A nanobody against glutaredoxin 3, swap by swap

Let's begin with a glutamine. It sits on the last helix of our target, glutaredoxin 3 from Comamonadaceae, and the starting nanobody surrounds it with hydrogen bonds. Every structure and every effect on binding here is a computed estimate, and nothing has been measured.

The target: MTLKITVYSKSACPQCESAKSLLKARSLPYEEIKIDDEAERLAFYAKCGPAVRQMPQVFINDQRVGGLTGLQAALQQLGL

The starting nanobody: QVQLQESGGGLVQAGGSLRLSCKASGITLSDYYNTWYRQAPGKERELVALIFPNGGPLTVDSVKGRFTISRDNVQNTVYLEMNNLKPEDTAVYYCNANSSDGEENYWGQGTQVTVSS

A model of the two together, with the target as the first chain:
């Protein structure tokens, strides 16, 4: 099973580091897209949904699974 | 009370088709990951197909191009359309719903699919 994983992140973000560490620990390749510009980050949150207010935001096969907790749940569902 | 009820299994010849259904009550399926698993005798249960809460499908490589997962949010039902069935697809198929935070996990009782050569 081939997964495309993207982690949207920012600098000074402990949950972003935790998400990346979890993916590395499971040997799951991912692309990181860091958005440090506040205006760009707010626009990104708006595109994700009205309740999205923080990083990280993780996508699997172009489907948003959420932040760290959402990534953990998605990996459990996928058996990884 | 949450209930997932599978149906549509049966005996089919190789090359044939079946459509499995999983009707849910007590939850709204579109708030959950909806997954079909299967388990052949003496083997571990394995993921076959998953649909994300936002509706994006994912299938494992062994069934890619043959199986399609979909969801009807009005009928609160998830489907597995199985085409070009092979004897190795013989298994009990289980419907699963798992919340996006991982705290709720529900299983159906399973439906048997038997593919004769």
């Amino acid at each position: 099973m081939t997964l495309k994983i993207t982690v949207y992140s920012k600098s000074a973000c402990p949950q972003c580091e935790s998400a990346k560490s979890l993916l590395k620990a499971r040997s799951l390749p991912y692309e990181e897209i860091k958005i440090d510009d506040e205006a760009e980050r707010l626009a990104f949150y708006a595109k994700c949904g009205p309740a999205v207010r923080q990083m990280p935001q993780v996508f699997i096969n172009d489907q948003r699974v959420g932040g760290l907790t959402g990534l953990q749940a998605a990996l459990q569902q996928l058996g990884l | 009370q949450v209930q997932l009820q599978e149906s549509g299994g049966g005996l089919v010849q190789a090359g044939g088709s079946l459509r499995l259904s999983c009707k849910a009550s007590g939850i709204t399926l579109s708030d959950y990951y909806n997954t079909w698993y299967r388990q052949a005798p003496g083997k571990e249960r394995e993921l076959v197909a998953l649909i994300f809460p936002n509706g994006g499908p994912l299938t494992v490589d062994s069934v890619k191009g043959r199986f399609t997962i979909s969801r009807d949010n009005v009928q609160n039902t998830v489907y597995l359309e199985m085409n070009n069935l092979k004897p190795e697809d013989t298994a009990v198929y289980y419907c699963n719903a798992n919340s996006s935070d991982g705290e709720e996990n529900y299983w159906g009782q399973g439906t048997q699919v038997t593919v004769s050569s």

We number sequentially along each chain, without an antibody scheme. Our glutamine is the target's Gln77. The binder's Thr35, Asn96 and Asn98 hydrogen-bond to it, and Tyr37 bonds to its backbone. Nearby, the binder's CDR2 loop lies against the target's strand residues Ile60, Gln63 and Val65. Each round modifies the baseline, the best design so far.

We start with Asn54Asp. In comparison to the baseline, this binder shows a predicted loss of affinity. Asn54, in CDR2, hydrogen-bonds to the target's Gln63, while the variant cannot be placed reliably. Aspartate adds a charge and cannot donate a hydrogen bond, and either might matter.

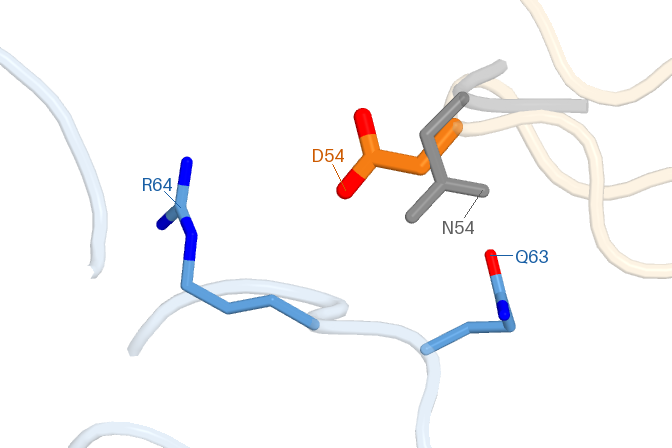
Asn54Asp beside Gln63 and Arg64, with the old side chain gray, the new one orange and target residues blue. The close-ups each come from a single predicted structure, whose polar contacts are dashed; only those that persist from model to model count as bonds in the text.

Next, Glu103Leu in CDR3 is predicted to strengthen binding. Neither side chain keeps a steady contact with the target, so the contacts don't explain the gain. Leu103 joins the baseline.

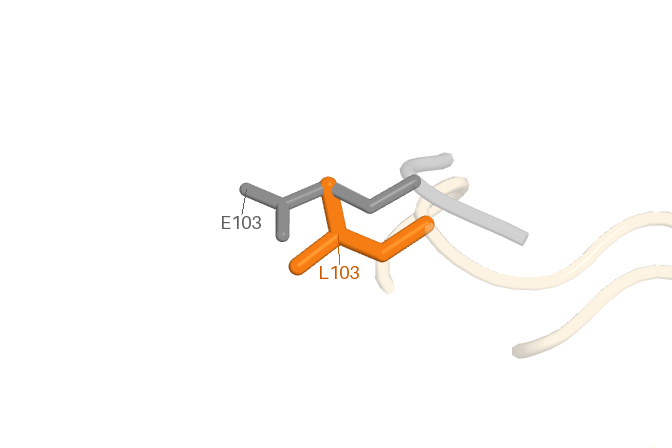
Glu103Leu, with no target residue near enough to draw.

Round three, Phe52Gln, is computed to be strongly affinity-reducing. The CDR2 ring rests on the target's Ile60, Gln63 and Val65, and without it the binder's position becomes uncertain. A flexible amide is presumably poor cover for that largely nonpolar patch.

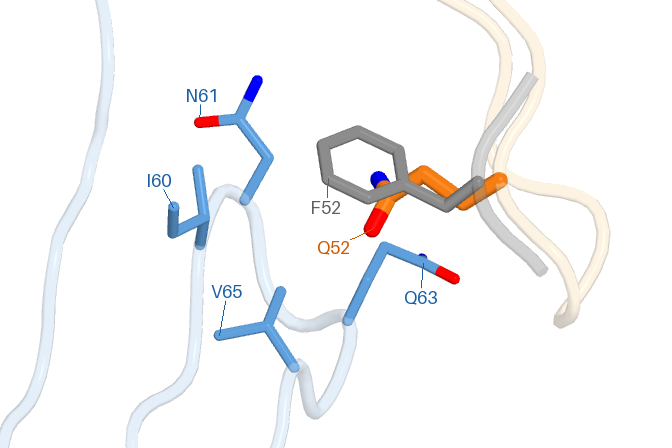
Phe52Gln, overlaid on the earlier pose, with Ile60, Gln63 and Val65.

The binder carrying Phe52Ile and Gly55Gln shows a large predicted loss against the baseline, with no dependable pose. Isoleucine is nonpolar but lacks the flat ring, and glutamine adds bulk where Gly55 only grazes the target's Gln63. We cannot divide the blame.

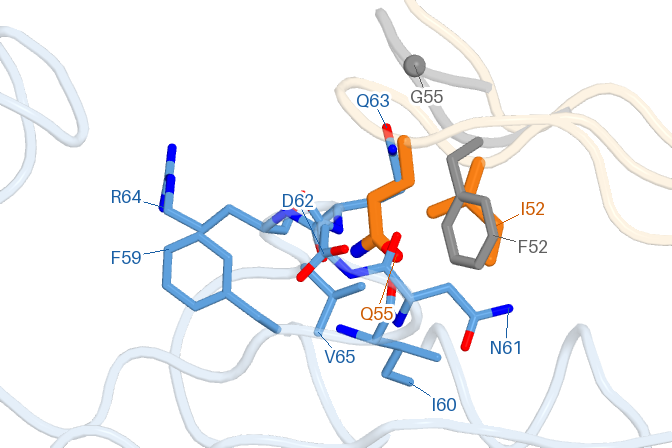
Phe52Ile and Gly55Gln, overlaid on the earlier pose, near Ile60, Gln63 and Val65.

Now Phe52Tyr, which is predicted to weaken binding sharply. The ring survives and only a hydroxyl is added, yet the complex is again uncertain. Perhaps the patch around the target's Ile60 offers that hydroxyl neither room nor a partner.

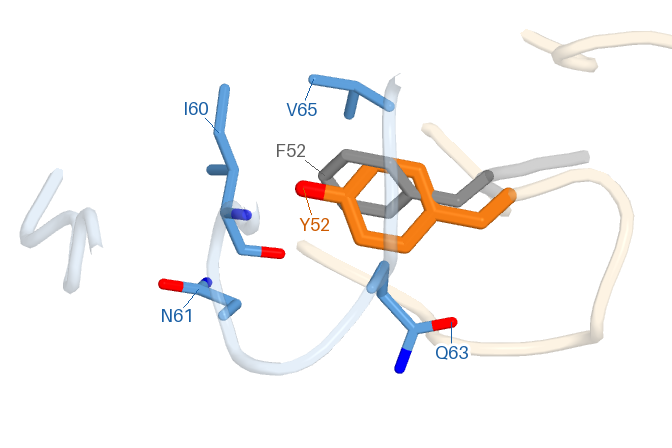
Phe52Tyr, overlaid on the earlier pose, with Ile60, Asn61, Gln63 and Val65.

Phe52Leu comes out as strongly affinity-reducing in the prediction, and it too leaves the binder without a settled position. Leucine is greasy, so we can infer that this patch cares about shape as well as nonpolar character.

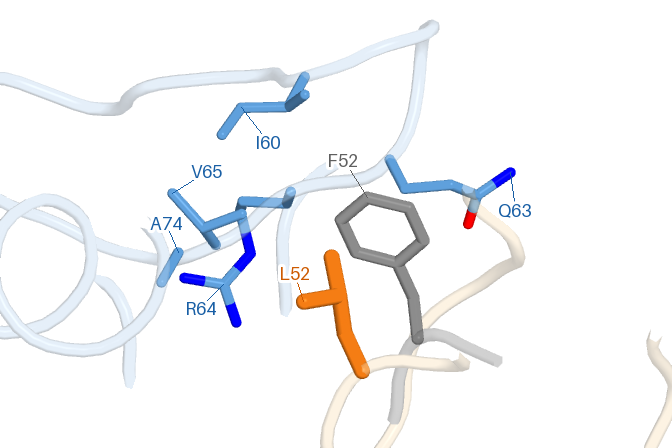
Phe52Leu with the target's Ile60, Gln63 and Val65.

Round seven pairs Phe52Tyr with Gly56Asn, and predicted affinity falls far below the baseline. Gly56 offers a backbone hydrogen bond to the target's Gln63, but the variant is too uncertain to show its fate. Tyrosine alone already does badly, so we learn only that asparagine doesn't rescue it.

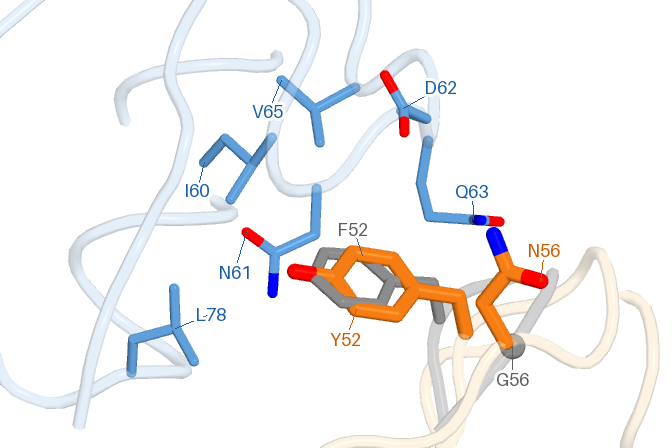
Phe52Tyr and Gly56Asn, overlaid on the earlier pose, near Ile60, Asn61 and Gln63.

Further along CDR2, Leu58Gly is predicted to weaken binding greatly. Leu58 leans against the target's Met1, and the glycine variant finds no reliable pose. Removing the side chain probably gives up nonpolar contact and may also loosen the binder's backbone.

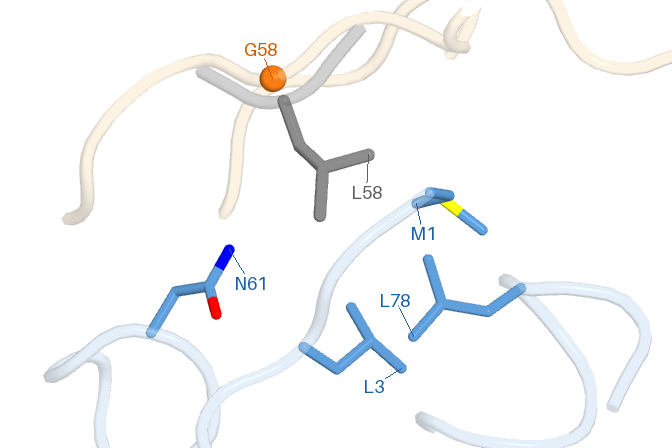
Leu58Gly, overlaid on the earlier pose, with Met1, Leu3 and Leu78.

Leu50Ile with Phe52Glu is computed to be heavily affinity-reducing, and the placement is doubtful. The binder's Leu50 normally meets the target's Leu78. Isoleucine moves a branch point there, while glutamate brings charge to the Ile60 and Val65 patch. The charge is the likelier culprit, but neither swap is tested alone.

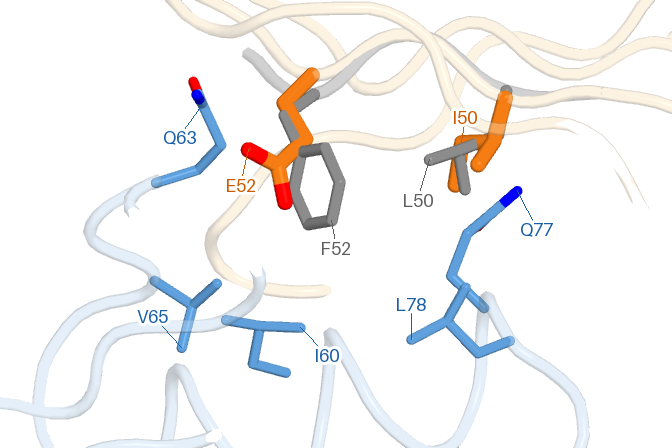
Leu50Ile and Phe52Glu, overlaid on the earlier pose, near Ile60, Val65 and Leu78.

Round ten is Ser100Met in CDR3. In comparison to the baseline, it shows a large predicted gain in affinity. Serine only brushes the target's Gly70 and Ala73, whereas methionine reaches Gln63 and Val65, plausibly burying more surface with its long, flexible side chain.

CDR2 adjusts too. Pro53 and Asn54 settle against Gln63, and Asn54 gains a backbone hydrogen bond to it, while Gly56 loses its own and Phe52 leaves Val65. We carry Met100 forward.

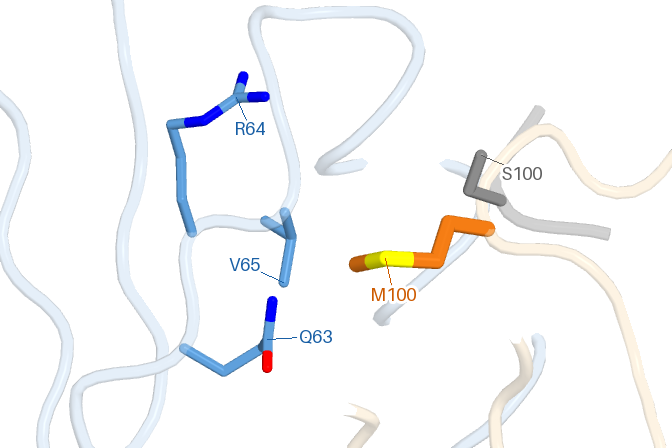
Ser100Met with the target's Gln63, Arg64 and Val65.

Together, Phe52Trp and Asp101Glu are predicted to weaken binding substantially. The larger ring keeps the target's Ile60 and Gln63 but loses Asn61. In CDR3, Glu101 skims Thr69 as well as the Ala73 that aspartate grazed. The binder's Leu58 trades Leu3 for Leu78, and Tyr37 and Asn54 gain hydrogen bonds to the Gln77 backbone and Gln63. Tryptophan may fit poorly, but the pairing leaves that open.

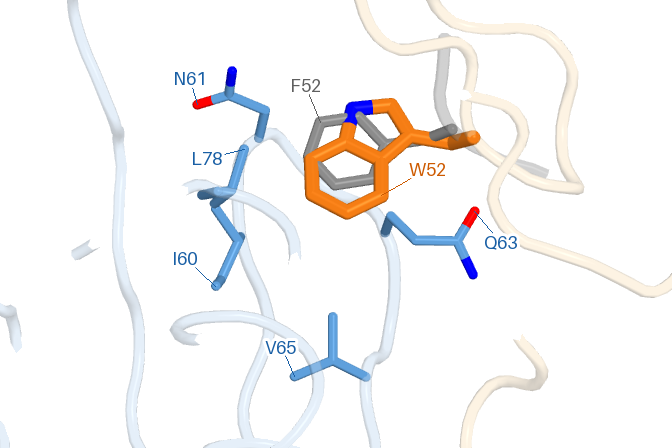
Phe52Trp with the target's Ile60, Asn61 and Gln63.

In CDR1, Tyr33Phe is computed to be strongly affinity-reducing. Both rings lie against the target's Ala74 and Gln77, and the binder's Leu50 even gains contact with Leu78. The hydroxyl seems to matter in this setting, though the contacts don't say why.

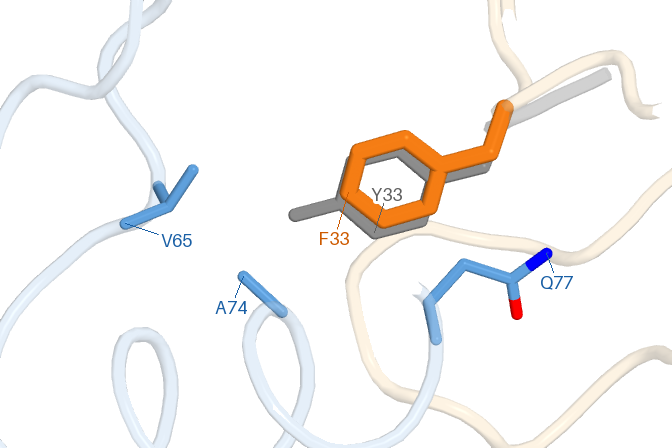
Tyr33Phe with the target's Val65, Ala74 and Gln77.

The binder carrying Asn96Trp shows a large predicted loss of affinity. Asn96, in CDR3, hydrogen-bonds to the target's Gln77, while tryptophan makes no lasting contact. The bond from the binder's Thr35 to Gln77 disappears as well, suggesting that bulk here disrupts a shared polar network.

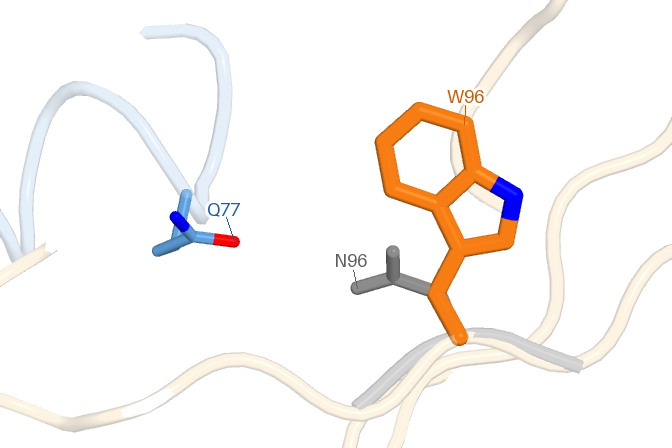
Asn96Trp beside the target's Gln77.

Pro53Tyr with Leu58Asn is predicted to weaken binding severely, and no trustworthy pose emerges. In the baseline, Pro53 touches the target's Gln63, and Leu58 covers Met1 and Leu3. Losing proline's rigidity could hurt, as could putting an amide against nonpolar neighbors.

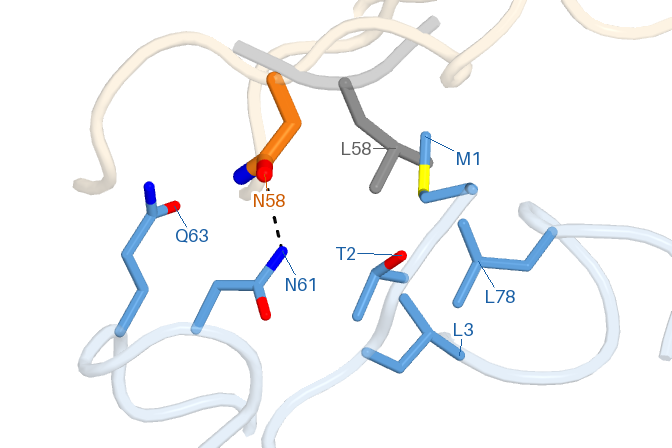
Leu58Asn with the target's Met1, Leu3 and Leu78.

Round fifteen combines Tyr33Phe with Asn98Leu, and the pair is computed to be affinity-enhancing. Phe33 keeps the target's Ala74, leaves Gln77 and picks up Val65 and Ala73. In CDR3, Leu98 gives up asparagine's hydrogen bond to Gln77 but rests against it and Ala73. Elsewhere, Tyr37 bonds to the Gln77 backbone, Leu50 meets Leu78 and Phe52 regains Val65, while Pro53 and Asn54 draw back from Gln63.

Remember that Tyr33Phe alone does badly on this same baseline. Leucine therefore makes the difference when Phe33 is present, perhaps because the two form a continuous nonpolar surface over the helix. We never see Asn98Leu alone. Both swaps enter the baseline.

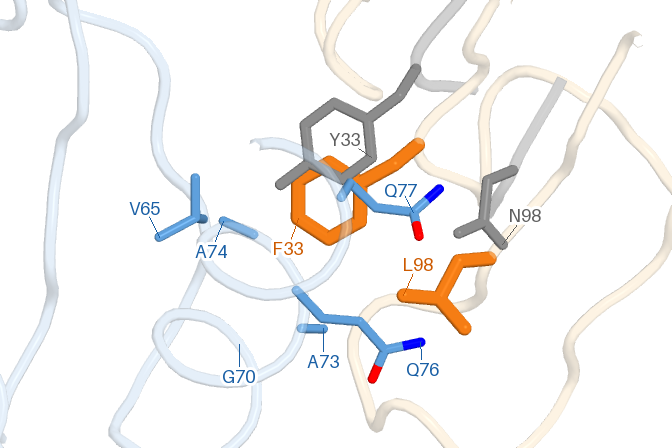
Tyr33Phe and Asn98Leu with the target's Val65, Ala73, Ala74 and Gln77.

With Gly55Tyr and Gly56Thr, predicted affinity drops far below the baseline. Tyr55 loses glycine's faint touch on the target's Gln63. Thr56 just skims Asn61, where Gly56 had recovered its backbone bond to Gln63. Asn54 and Leu58 gain contact with Gln63 and Leu3, respectively, but Met100 loses a backbone-to-backbone hydrogen bond it has in the baseline with the target's Gly70. The turn may need one or both glycines to hold its shape.

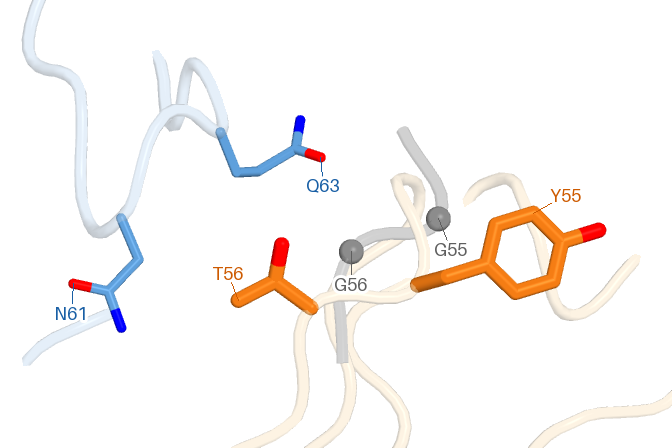
Gly55Tyr and Gly56Thr near the target's Asn61 and Gln63.

Phe33Val with Leu58Val is predicted to weaken binding drastically, leaving the pose unresolved. Phe33 spans the target's Val65, Ala73 and Ala74, and Leu58 reaches Met1 and Leu78. Valine may be too short at either position or both.

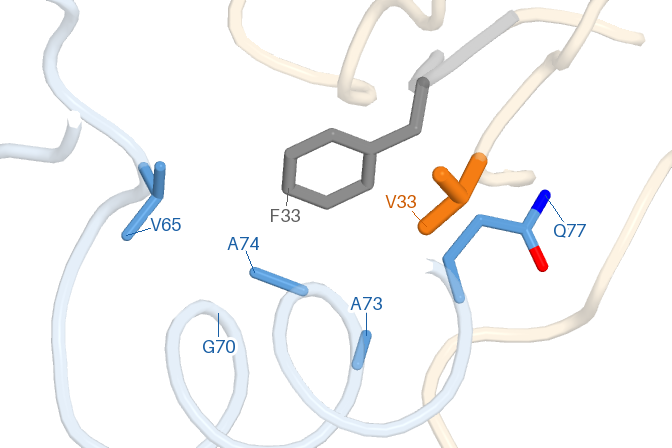
Phe33Val with the target's Val65, Ala73 and Ala74.

The best design overall is thus the one from round fifteen, carrying Tyr33Phe, Asn98Leu, Ser100Met and Glu103Leu. Its interface is modelled with confidence, and it is predicted to bind far better than the start.

Its sequence: QVQLQESGGGLVQAGGSLRLSCKASGITLSDYFNTWYRQAPGKERELVALIFPNGGPLTVDSVKGRFTISRDNVQNTVYLEMNNLKPEDTAVYYCNALSMDGLENYWGQGTQVTVSS

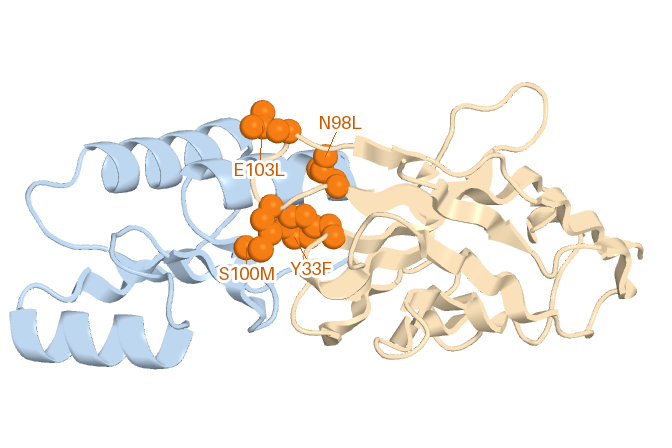
The final complex, target pale blue and binder pale orange, with side chains that differ from the start as orange spheres.

So what does this target want? Around its Gln77, the predictions favor small polar partners, the binder's Thr35 and Asn96, with Tyr37 bonding to the backbone. Over its Val65, Ala73 and Ala74, they favor nonpolar cover from Met100 and from Phe33 paired with Leu98. On its strand patch at Ile60, they favor phenylalanine at binder position 52 over every alternative tried. Leucines at binder positions 47, 50 and 58 cover the target's Leu78 and Met1, and Asp61 bonds to the Met1 backbone. Leu103 is favored without an evident contact.

The predictions argue against replacing Phe52, stripping the side chain from position 58, putting aspartate at 54 or bulk at 96, and introducing Phe33 without Leu98. More tentatively, since those swaps come only in pairs, they favor leaving Pro53, Gly55 and Gly56 to shape the CDR2 turn.